Designing an antibody Fv against a DUF397 domain-containing protein from Jiangella

This site on a DUF397 domain-containing protein from Jiangella poses a mixed chemical problem. Its helices carry hydrophobic side chains among glutamates and arginines, next to a short strand and a polar loop. A binder has to cover the greasy parts while finding partners for the polar groups it removes from water.

Target sequence: MDNAEQPVVTPEHIRELWDAGLTGSSHQGQPALCLTADSRVVVSDRVKSGTLVITAAELRNFTRGRFTAQDARQVAWALTEELRHGAAVG

Starting Fv: VH: QVQLQQPGAELVQPGTSVRLSCKASGYTYVSHLMHWVKQRPGQGLEWIGEIFYPAGKANYNEKFKTKATLTVDKSSSTAYMQLSSLTSEDSAVYYCTRLDQTDDLLAYWGQGTLVTVSA VL: DIQMTQSPASLSASVGETVTITCRASGNIYGELAWYQQKQGKSPQLLVYNANNLEDGVPSRFSGSESGTQYSLKINSLQPEDFGSYYCQHYFVSPFTFGSGTKLELK

Predicted structure:
């Protein structure tokens, strides 16, 4: 029986992604939040094969370069809902 | 392949509203931002705004903040832009587009909807 | 908001000539700039991303460059299919503004 842990994106994941993006260059690999095959959410220091959730560049754009604790909570909640319902996987 | 499907044309009356659709298919898992672009006949491209699909939250070019309203319908994978209080200035082609900001830029454009606001 | 100042607005050239189109950003965009070609009646098509990376399938006669906040698209040895409109766009932080465009016409 496959009762793998449901994916959770936490505000800490989003903060870690934001911080990783502060040290990255737009001409190099993008830090990204990724979903592993065992349903864990991880921050990677560059985009990798597998299930990409959101990149640091996308987070920077959406927050318009101004990151708050409220942004972290809103983004984490919305991404958790999406991953659990599978709506973005085609 | 990612595809963005837009109706080809909308003929509308001044003073009314219209809702333009952009149905997305063939996704990779992660692109969460849909952008909208206006092009009047013989003129350049103007960025209208973007919507973050998971939260349904939009950012707008200040020029369009009272003209356009962006929404999504998650159940149909469709993004919408409503244009209000239509005038002849709103006659244009409207594109939806995705800009997937990975290591590269993956740019996907709909074919555009020609909105004609009749006199 | 970051504005893109594109020049020239129009350009007449002959097949075989080399042309250069420029965009200047009003603030630092750190090379997050695309160049598009648009044929009449069609959606824009990506030519160059990240200032100087050529999109797959785009002929090598196209090239992009960056110097500070100035970005250039160069087209060597123009071909008949290169006539049309060209736009730059930054994607560093929203709004993702476009340059005003360059109409490249056959002389």
């Amino acid at each position: 029986m496959d009762n793998a842990e449901q994916p959770v994106v936490t505000p800490e994941h989003i903060r870690e992604l934001w911080d990783a993006g502060l040290t990255g260059s737009s001409h190099q690999g993008q830090p990204a939040l990724c979903l592993t095959a065992d349903s864990r959410v991880v921050v990677s220091d560059r985009v990798k094969s597998g299930t990409l959730v959101i990149t640091a560049a996308e987070l920077r754009n959406f927050t318009r370069g101004r990151f708050t604790a409220q942004d972290a909570r809103q983004v984490a909640w919305a991404l958790t809902e999406e991953l659990r319902h599978g709506a973005a996987v085609g | 392949q990612v595809q963005l499907q837009q109706p080809g044309a909308e003929l509308v009356q001044p003073g009314t509203s219209v809702r333009l659709s952009c149905k997305a298919s063939g996704y990779t898992y992660v692109s969460h931002l849909m952008h909208w672009v206006k092009q009047r006949p013989g003129q350049g491209l103007e960025w209208i705004g973007e919507i973050f699909y998971p939260a349904g939250k939009a950012n707008y070019n200040e020029k369009f903040k009272t003209k356009a309203t962006l929404t999504v319908d998650k159940s149909s994978s469709t993004a919408y832009m409503q244009l209000s209080s239509l005038t002849s200035e709103d006659s244009a082609v409207y594109y939806c587009t995705r800009l997937d900001q990975t290591d590269d830029l993956l740019a996907y454009w709909g074919q555009g909807t020609l909105v004609t606001v009749s006199a | 908001d970051i504005q893109m100042t594109q020049s020239p607005a129009s350009l007449s050239a002959s097949v075989g000539e080399t042309v250069t189109i420029t965009c200047r950003a009003s603030g630092n965009i750190y090379g997050e700039l695309a160049w598009y070609q648009q044929k009449q009646g069609k959606s824009p098509q990506l030519l160059v991303y990240n200032a100087n990376n050529l999109e797959d399938g785009v002929p090598s006669r196209f090239s992009g460059s960056e110097s500070g906040t100035q970005y250039s698209l160069k087209i060597n040895s123009l071909q008949p299919e290169d006539f049309g409109s060209y736009y730059c766009q930054h994607y560093f932080v929203s709004p993702f503004t476009f340059g005003s465009g360059t109409k490249l016409e056959l002389k």

All structures and outcomes here are computed from models of the interface, not measured. H: and L: mark the binder's heavy and light chains, and unprefixed residues belong to the target. Numbering is sequential along each chain and follows no antibody scheme.

On this prediction, H:Y27Q with H:Q101Y would make binding weaker than in the starting design. In CDR-H3, H:Gln101 rests on Ala57 and hydrogen-bonds through its backbone to Thr55. The tyrosine lies against Glu58 instead, and H:Asp103 loses its bond to the Gln30 backbone. H:Tyr27 in CDR-H1 has only a glancing contact to lose, so CDR-H3 is the likelier source of the cost.

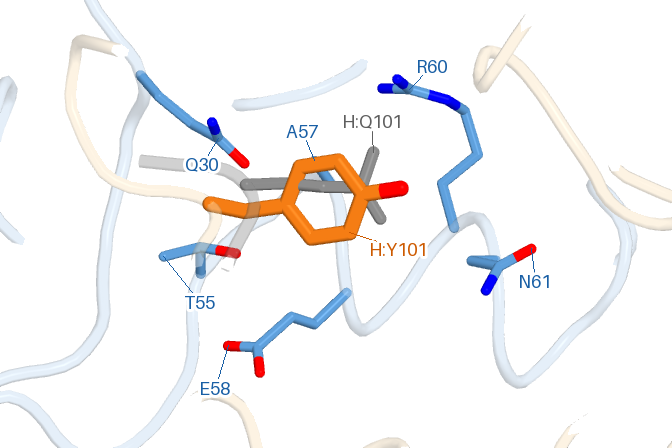
H:Q101Y near Thr55, Ala57 and Glu58, with the old side chain gray, the new one orange and target residues blue. In every panel, a dashed line is a polar contact in that particular model; a bond that most other predictions lack is treated as absent in the text.

The predicted effect of H:F52M with H:N59P, judged against the starting design, is a large reduction in binding. Both sit in CDR-H2, where H:Phe52 covers Ile54 and Phe62, and H:Asn59 leans on Arg64. The variant cannot be placed reliably on the target. Losing the ring or constraining the backbone with proline could each be responsible.

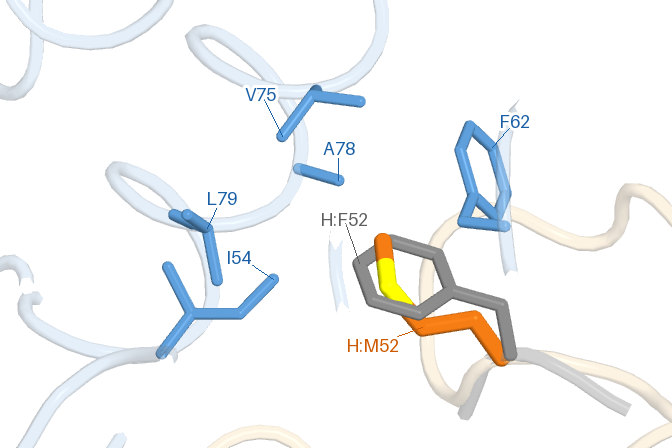
H:F52M with Ile54, Phe62, Val75, Ala78 and Leu79.

With H:H32N in CDR-H1, modelled binding improves, and this becomes the best design so far. The histidine hydrogen-bonds to the Val53 backbone, whereas the smaller asparagine has no consistent partner in this model. H:Asp103 gains contact with Val47, and L:Tyr30 loses a backbone bond to Ser26. These contacts do not readily explain the gain.

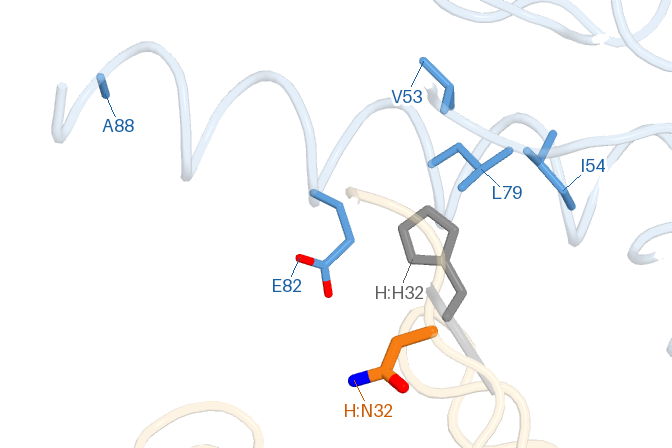
H:H32N with Val53, Ile54, Leu79 and Glu82.

Adding H:S31G and H:D100G is predicted to make binding much weaker. H:Ser31 bonds to the Val53 backbone and to Glu58 while touching Ile54, and glycine keeps none of this. Removing H:Asp100 should relieve repulsion from Glu58, but neighbouring H:Gln101 lets go of Thr55 and Ala57. The glycines may loosen both CDR-H1 and CDR-H3.

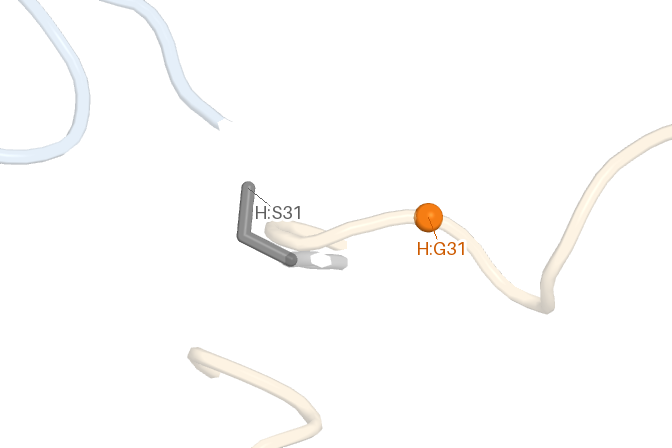
H:S31G, with the old binder laid onto the new pose and no target residue near enough to draw.

The computed effect of H:F52D, against the best design so far, is a large drop in binding. H:Phe52 sits among Ile54, Phe62 and Leu79, and with aspartate no trustworthy binding mode emerges. This replacement isolates the position, and suggests that the hydrophobic patch needs a nonpolar partner and cannot repay the cost of burying a charge.

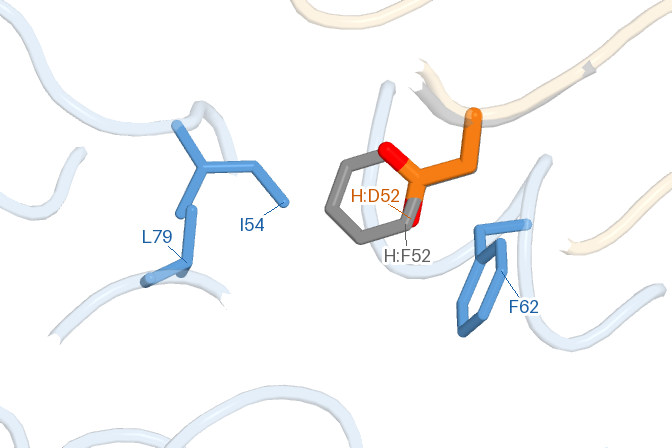
H:F52D laid onto the earlier design's pose, with Ile54, Phe62 and Leu79.

With H:N59Y, predicted binding deteriorates. The tyrosine keeps the contact with Arg64 and adds a hydrogen bond to it, while H:Lys57 gains a salt bridge to Asp71. However, the asparagine's bond to the Phe62 backbone disappears. A short amide that reaches the main chain may be worth more here than those additions.

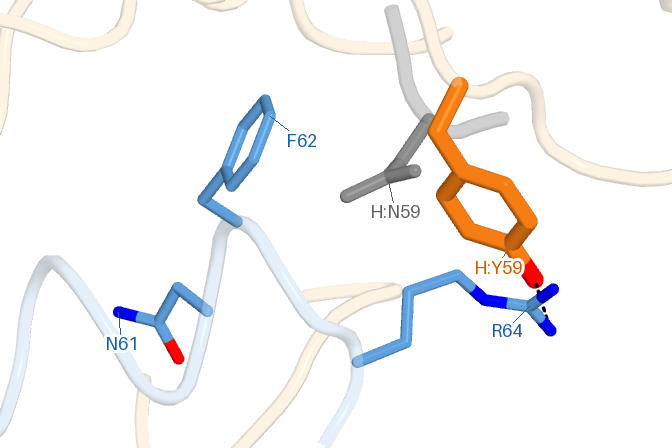
H:N59Y beside Asn61, Phe62 and Arg64.

According to the model, H:Y53F with L:Y91W would make binding far weaker. H:Tyr53 in CDR-H2 only grazes Glu82, and L:Tyr91 in CDR-L3 only grazes Arg60, yet the variant finds no dependable position on the target. Such light contacts do not explain the loss, though the larger tryptophan might disturb packing between the binder's own loops.

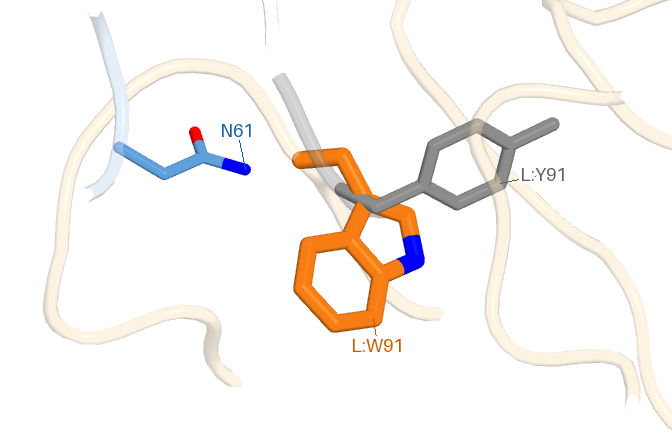
L:Y91W beside Asn61.

The predicted effect of L:E32Y is an improvement, and the replacement is kept. In CDR-L1, the glutamate forms a salt bridge with Arg60. The tyrosine instead lies against Ser25, Ser26 and Arg60, and hydrogen-bonds to Gln30 and the Ser25 backbone. L:Tyr30 and L:Gly31 also gain backbone bonds to Ser26. A close fit along this polar loop apparently outweighs the charge pair.

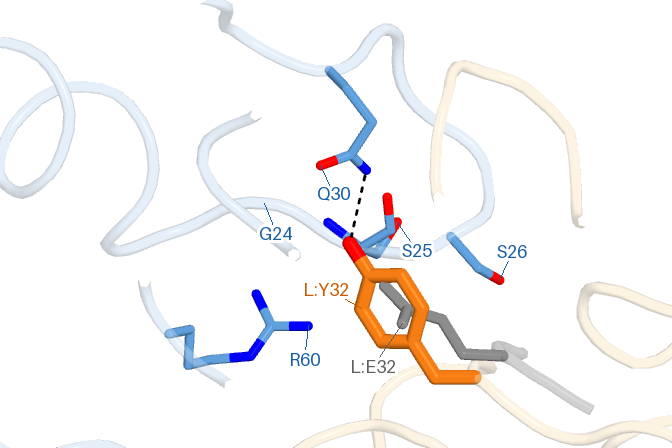
L:E32Y with Ser25, Ser26, Gln30 and Arg60.

With H:Y53E and L:F92Y, computed binding improves, and both are carried forward. H:Glu53 has no lasting target contact, while L:Tyr92 keeps the phenylalanine's packing and backbone bond to Arg60. Elsewhere, H:Phe52 gains contact with Leu79, and the L:Ser94 backbone bonds to Arg64 as L:Val93 leaves it. The benefit may be indirect, and neither replacement can take the credit alone.

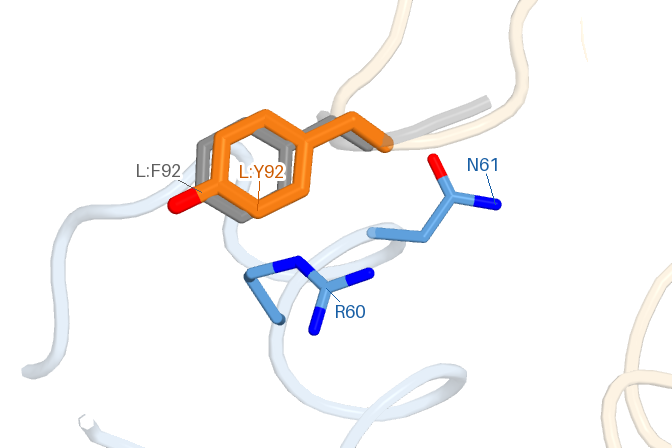
L:F92Y beside Arg60 and Asn61.

On this prediction, H:A55L would leave binding about the same, so the alanine stays. It only brushes Gln74 and Ala78 from CDR-H2, whereas leucine settles against Phe62, Gln74, Trp77 and Ala78. But H:Phe52 loses Leu79 and L:Ser94 loses its backbone bond to Arg64, so the extra packing seems to be offset elsewhere.

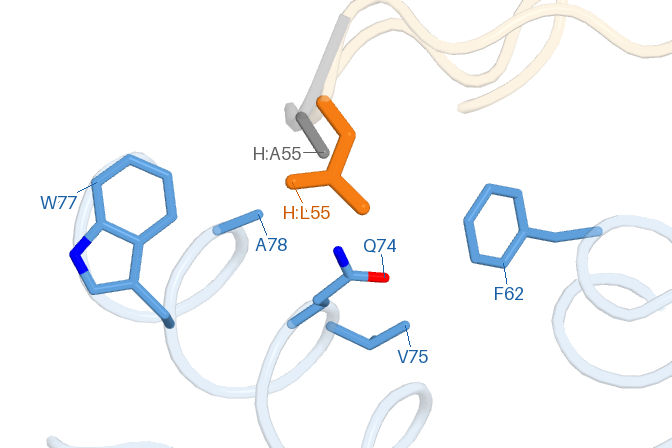
H:A55L with Phe62, Gln74, Trp77 and Ala78.

The expected effect of L:G31K with L:A51H is a reduction in binding. The L:Gly31 backbone bonds to Ser26, and L:Ala51 in CDR-L2 lies just within reach of His27. Neither new residue holds the target, L:Tyr30 loses its grip on Ser25 and Ser26, and framework L:Glu66 loses its bond to His27. Larger side chains may keep this loop from approaching closely.

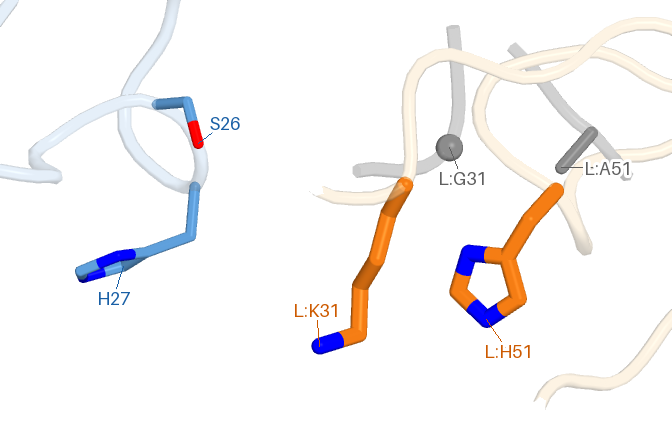
L:G31K and L:A51H with Ser26 and His27.

With L:N50Y in CDR-L2, modelled binding deteriorates. The asparagine rests on Ser26, while the tyrosine meets His27 instead. Across the interface, H:Asn32, which by now bonds to Glu58 and the Val53 backbone, loses those bonds as H:Ser31 takes over at Val53. The larger ring may shift how the whole Fv sits.

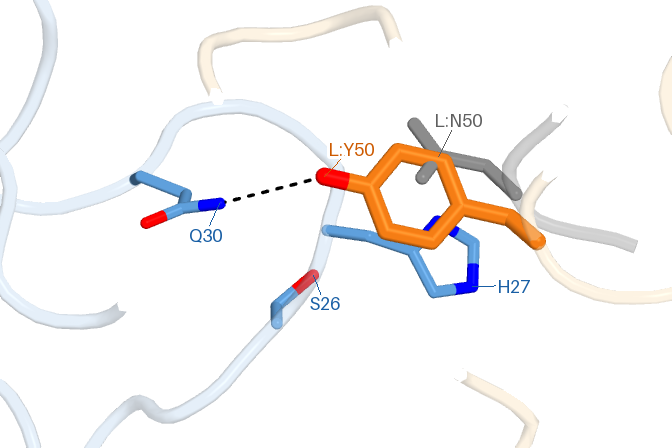
L:N50Y with Ser26, His27 and Gln30.

Combining L:Y32N with L:S94T is predicted to weaken binding. The asparagine bonds to the Gly24 backbone but gives up the tyrosine's broad contact with the polar loop and Arg60. Threonine merely skims Asn61 and Arg64, where L:Ser94 makes hydrogen bonds, and the salt bridge from L:Asp1 to Arg64 also goes. Either replacement could account for the decline.

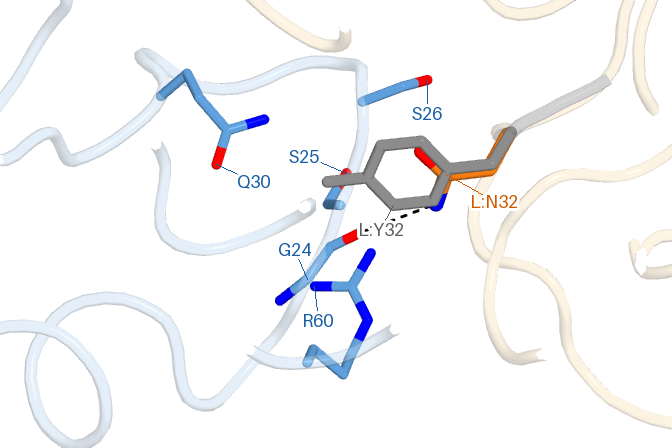
L:Y32N with Gly24, Ser25, Ser26, Gln30 and Arg60.

The computed effect of L:P95S, against the best design so far, is reduced binding. The proline makes only faint contact with Arg64, as the serine does with Asn61. Yet L:Asp1 loses Arg64, H:Glu50 loses its bond to Asn61, and H:Asn32 loses Val53. The proline probably matters by holding CDR-L3 in shape.

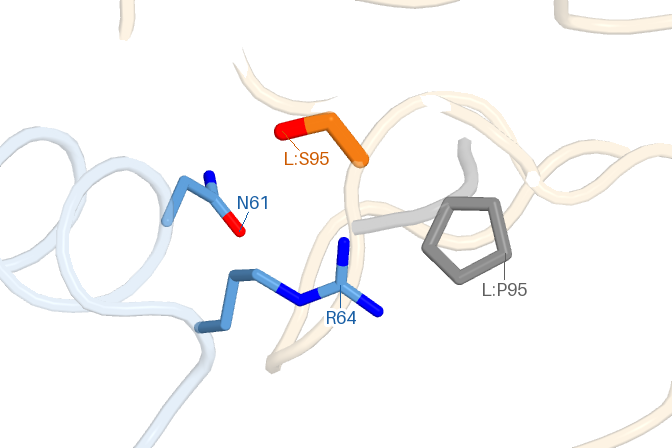
L:P95S near Asn61 and Arg64.

With H:V30Y and H:Q101Y, predicted binding worsens. Position H:30 touches the target only lightly with either residue. H:Tyr101 lies on Ala57 and Glu58 and bonds to Asn61, but the backbone bond to Thr55 is lost again. Both variants with this tyrosine share that loss, which is suggestive, although neither tests it alone.

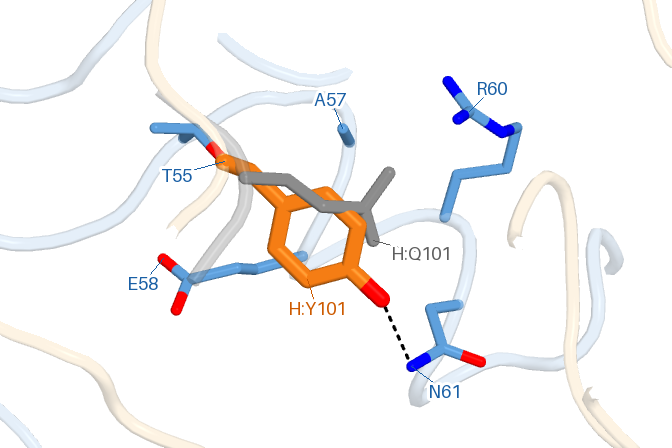
H:Q101Y with Thr55, Ala57, Glu58 and Asn61.

On this prediction, H:L33F with L:F96L would make binding stronger, and the pair is kept. H:Leu33 hardly reaches Glu58 and Asn61, whereas phenylalanine presses against both and against Phe62. In CDR-L3, leucine gives up most of the contact that L:Phe96 has with Asn61. H:Asn32 engages Glu58 more fully, H:Asn59 bonds to the Asn61 backbone, and H:Asp100 no longer crowds Glu58, although H:Glu50 loses Asn61. The smaller residue may make room for the larger, but their contributions cannot be separated.

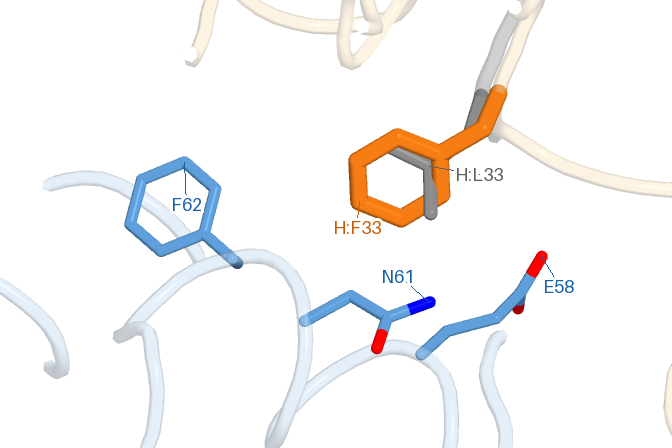
H:L33F with Glu58, Asn61 and Phe62.

That variant is the best overall and is predicted to bind far better than the start, with a confidently modelled interface. It carries H:H32N, H:L33F, H:Y53E, L:E32Y, L:F92Y and L:F96L.

Final Fv: VH: QVQLQQPGAELVQPGTSVRLSCKASGYTYVSNFMHWVKQRPGQGLEWIGEIFEPAGKANYNEKFKTKATLTVDKSSSTAYMQLSSLTSEDSAVYYCTRLDQTDDLLAYWGQGTLVTVSA VL: DIQMTQSPASLSASVGETVTITCRASGNIYGYLAWYQQKQGKSPQLLVYNANNLEDGVPSRFSGSESGTQYSLKINSLQPEDFGSYYCQHYYVSPLTFGSGTKLELK

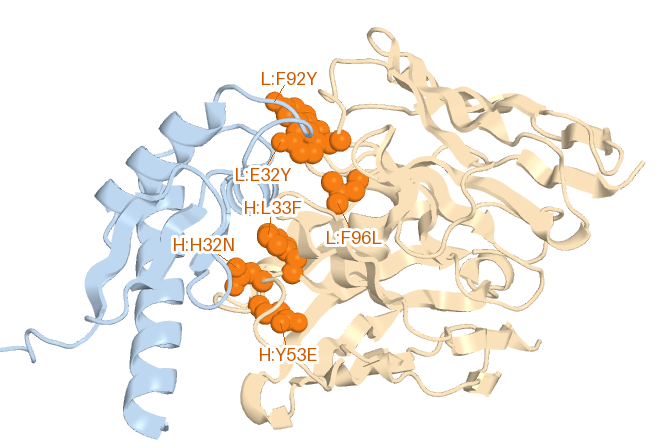
The final complex, with the target pale blue, the binder pale orange and side chains that differ from the start as orange spheres.

For this target, the predictions favor nonpolar cover over the hydrophobic patch: H:Phe52 on Ile54 and Phe62, H:Pro54 on Ala78 and Leu79, and H:Phe33, tested together with L:Leu96, along the helix from Glu58 to Phe62. Around that patch they favor short polar side chains that can reach the target's backbone, namely H:Ser31 and H:Asn32 near Val53, and H:Asn59 near Asn61.

In the light chain, they favor tyrosine at L:32 against Ser25 and Ser26, with compact residues at L:31, L:50 and L:51 that appear to let the loop come close. L:Tyr92 and L:Val93 cover Arg60, L:Asp1 pairs with Arg64, and L:Pro95 seems to support that arrangement.

The predictions argue against aspartate at H:52, tyrosine at H:59 or L:50, and paired glycines at H:31 and H:100. Tyrosine at H:101 and tryptophan at L:91 are also suspect, though both appear only alongside other replacements. Added side-chain contact tends not to help predicted binding here when it costs existing backbone hydrogen bonds.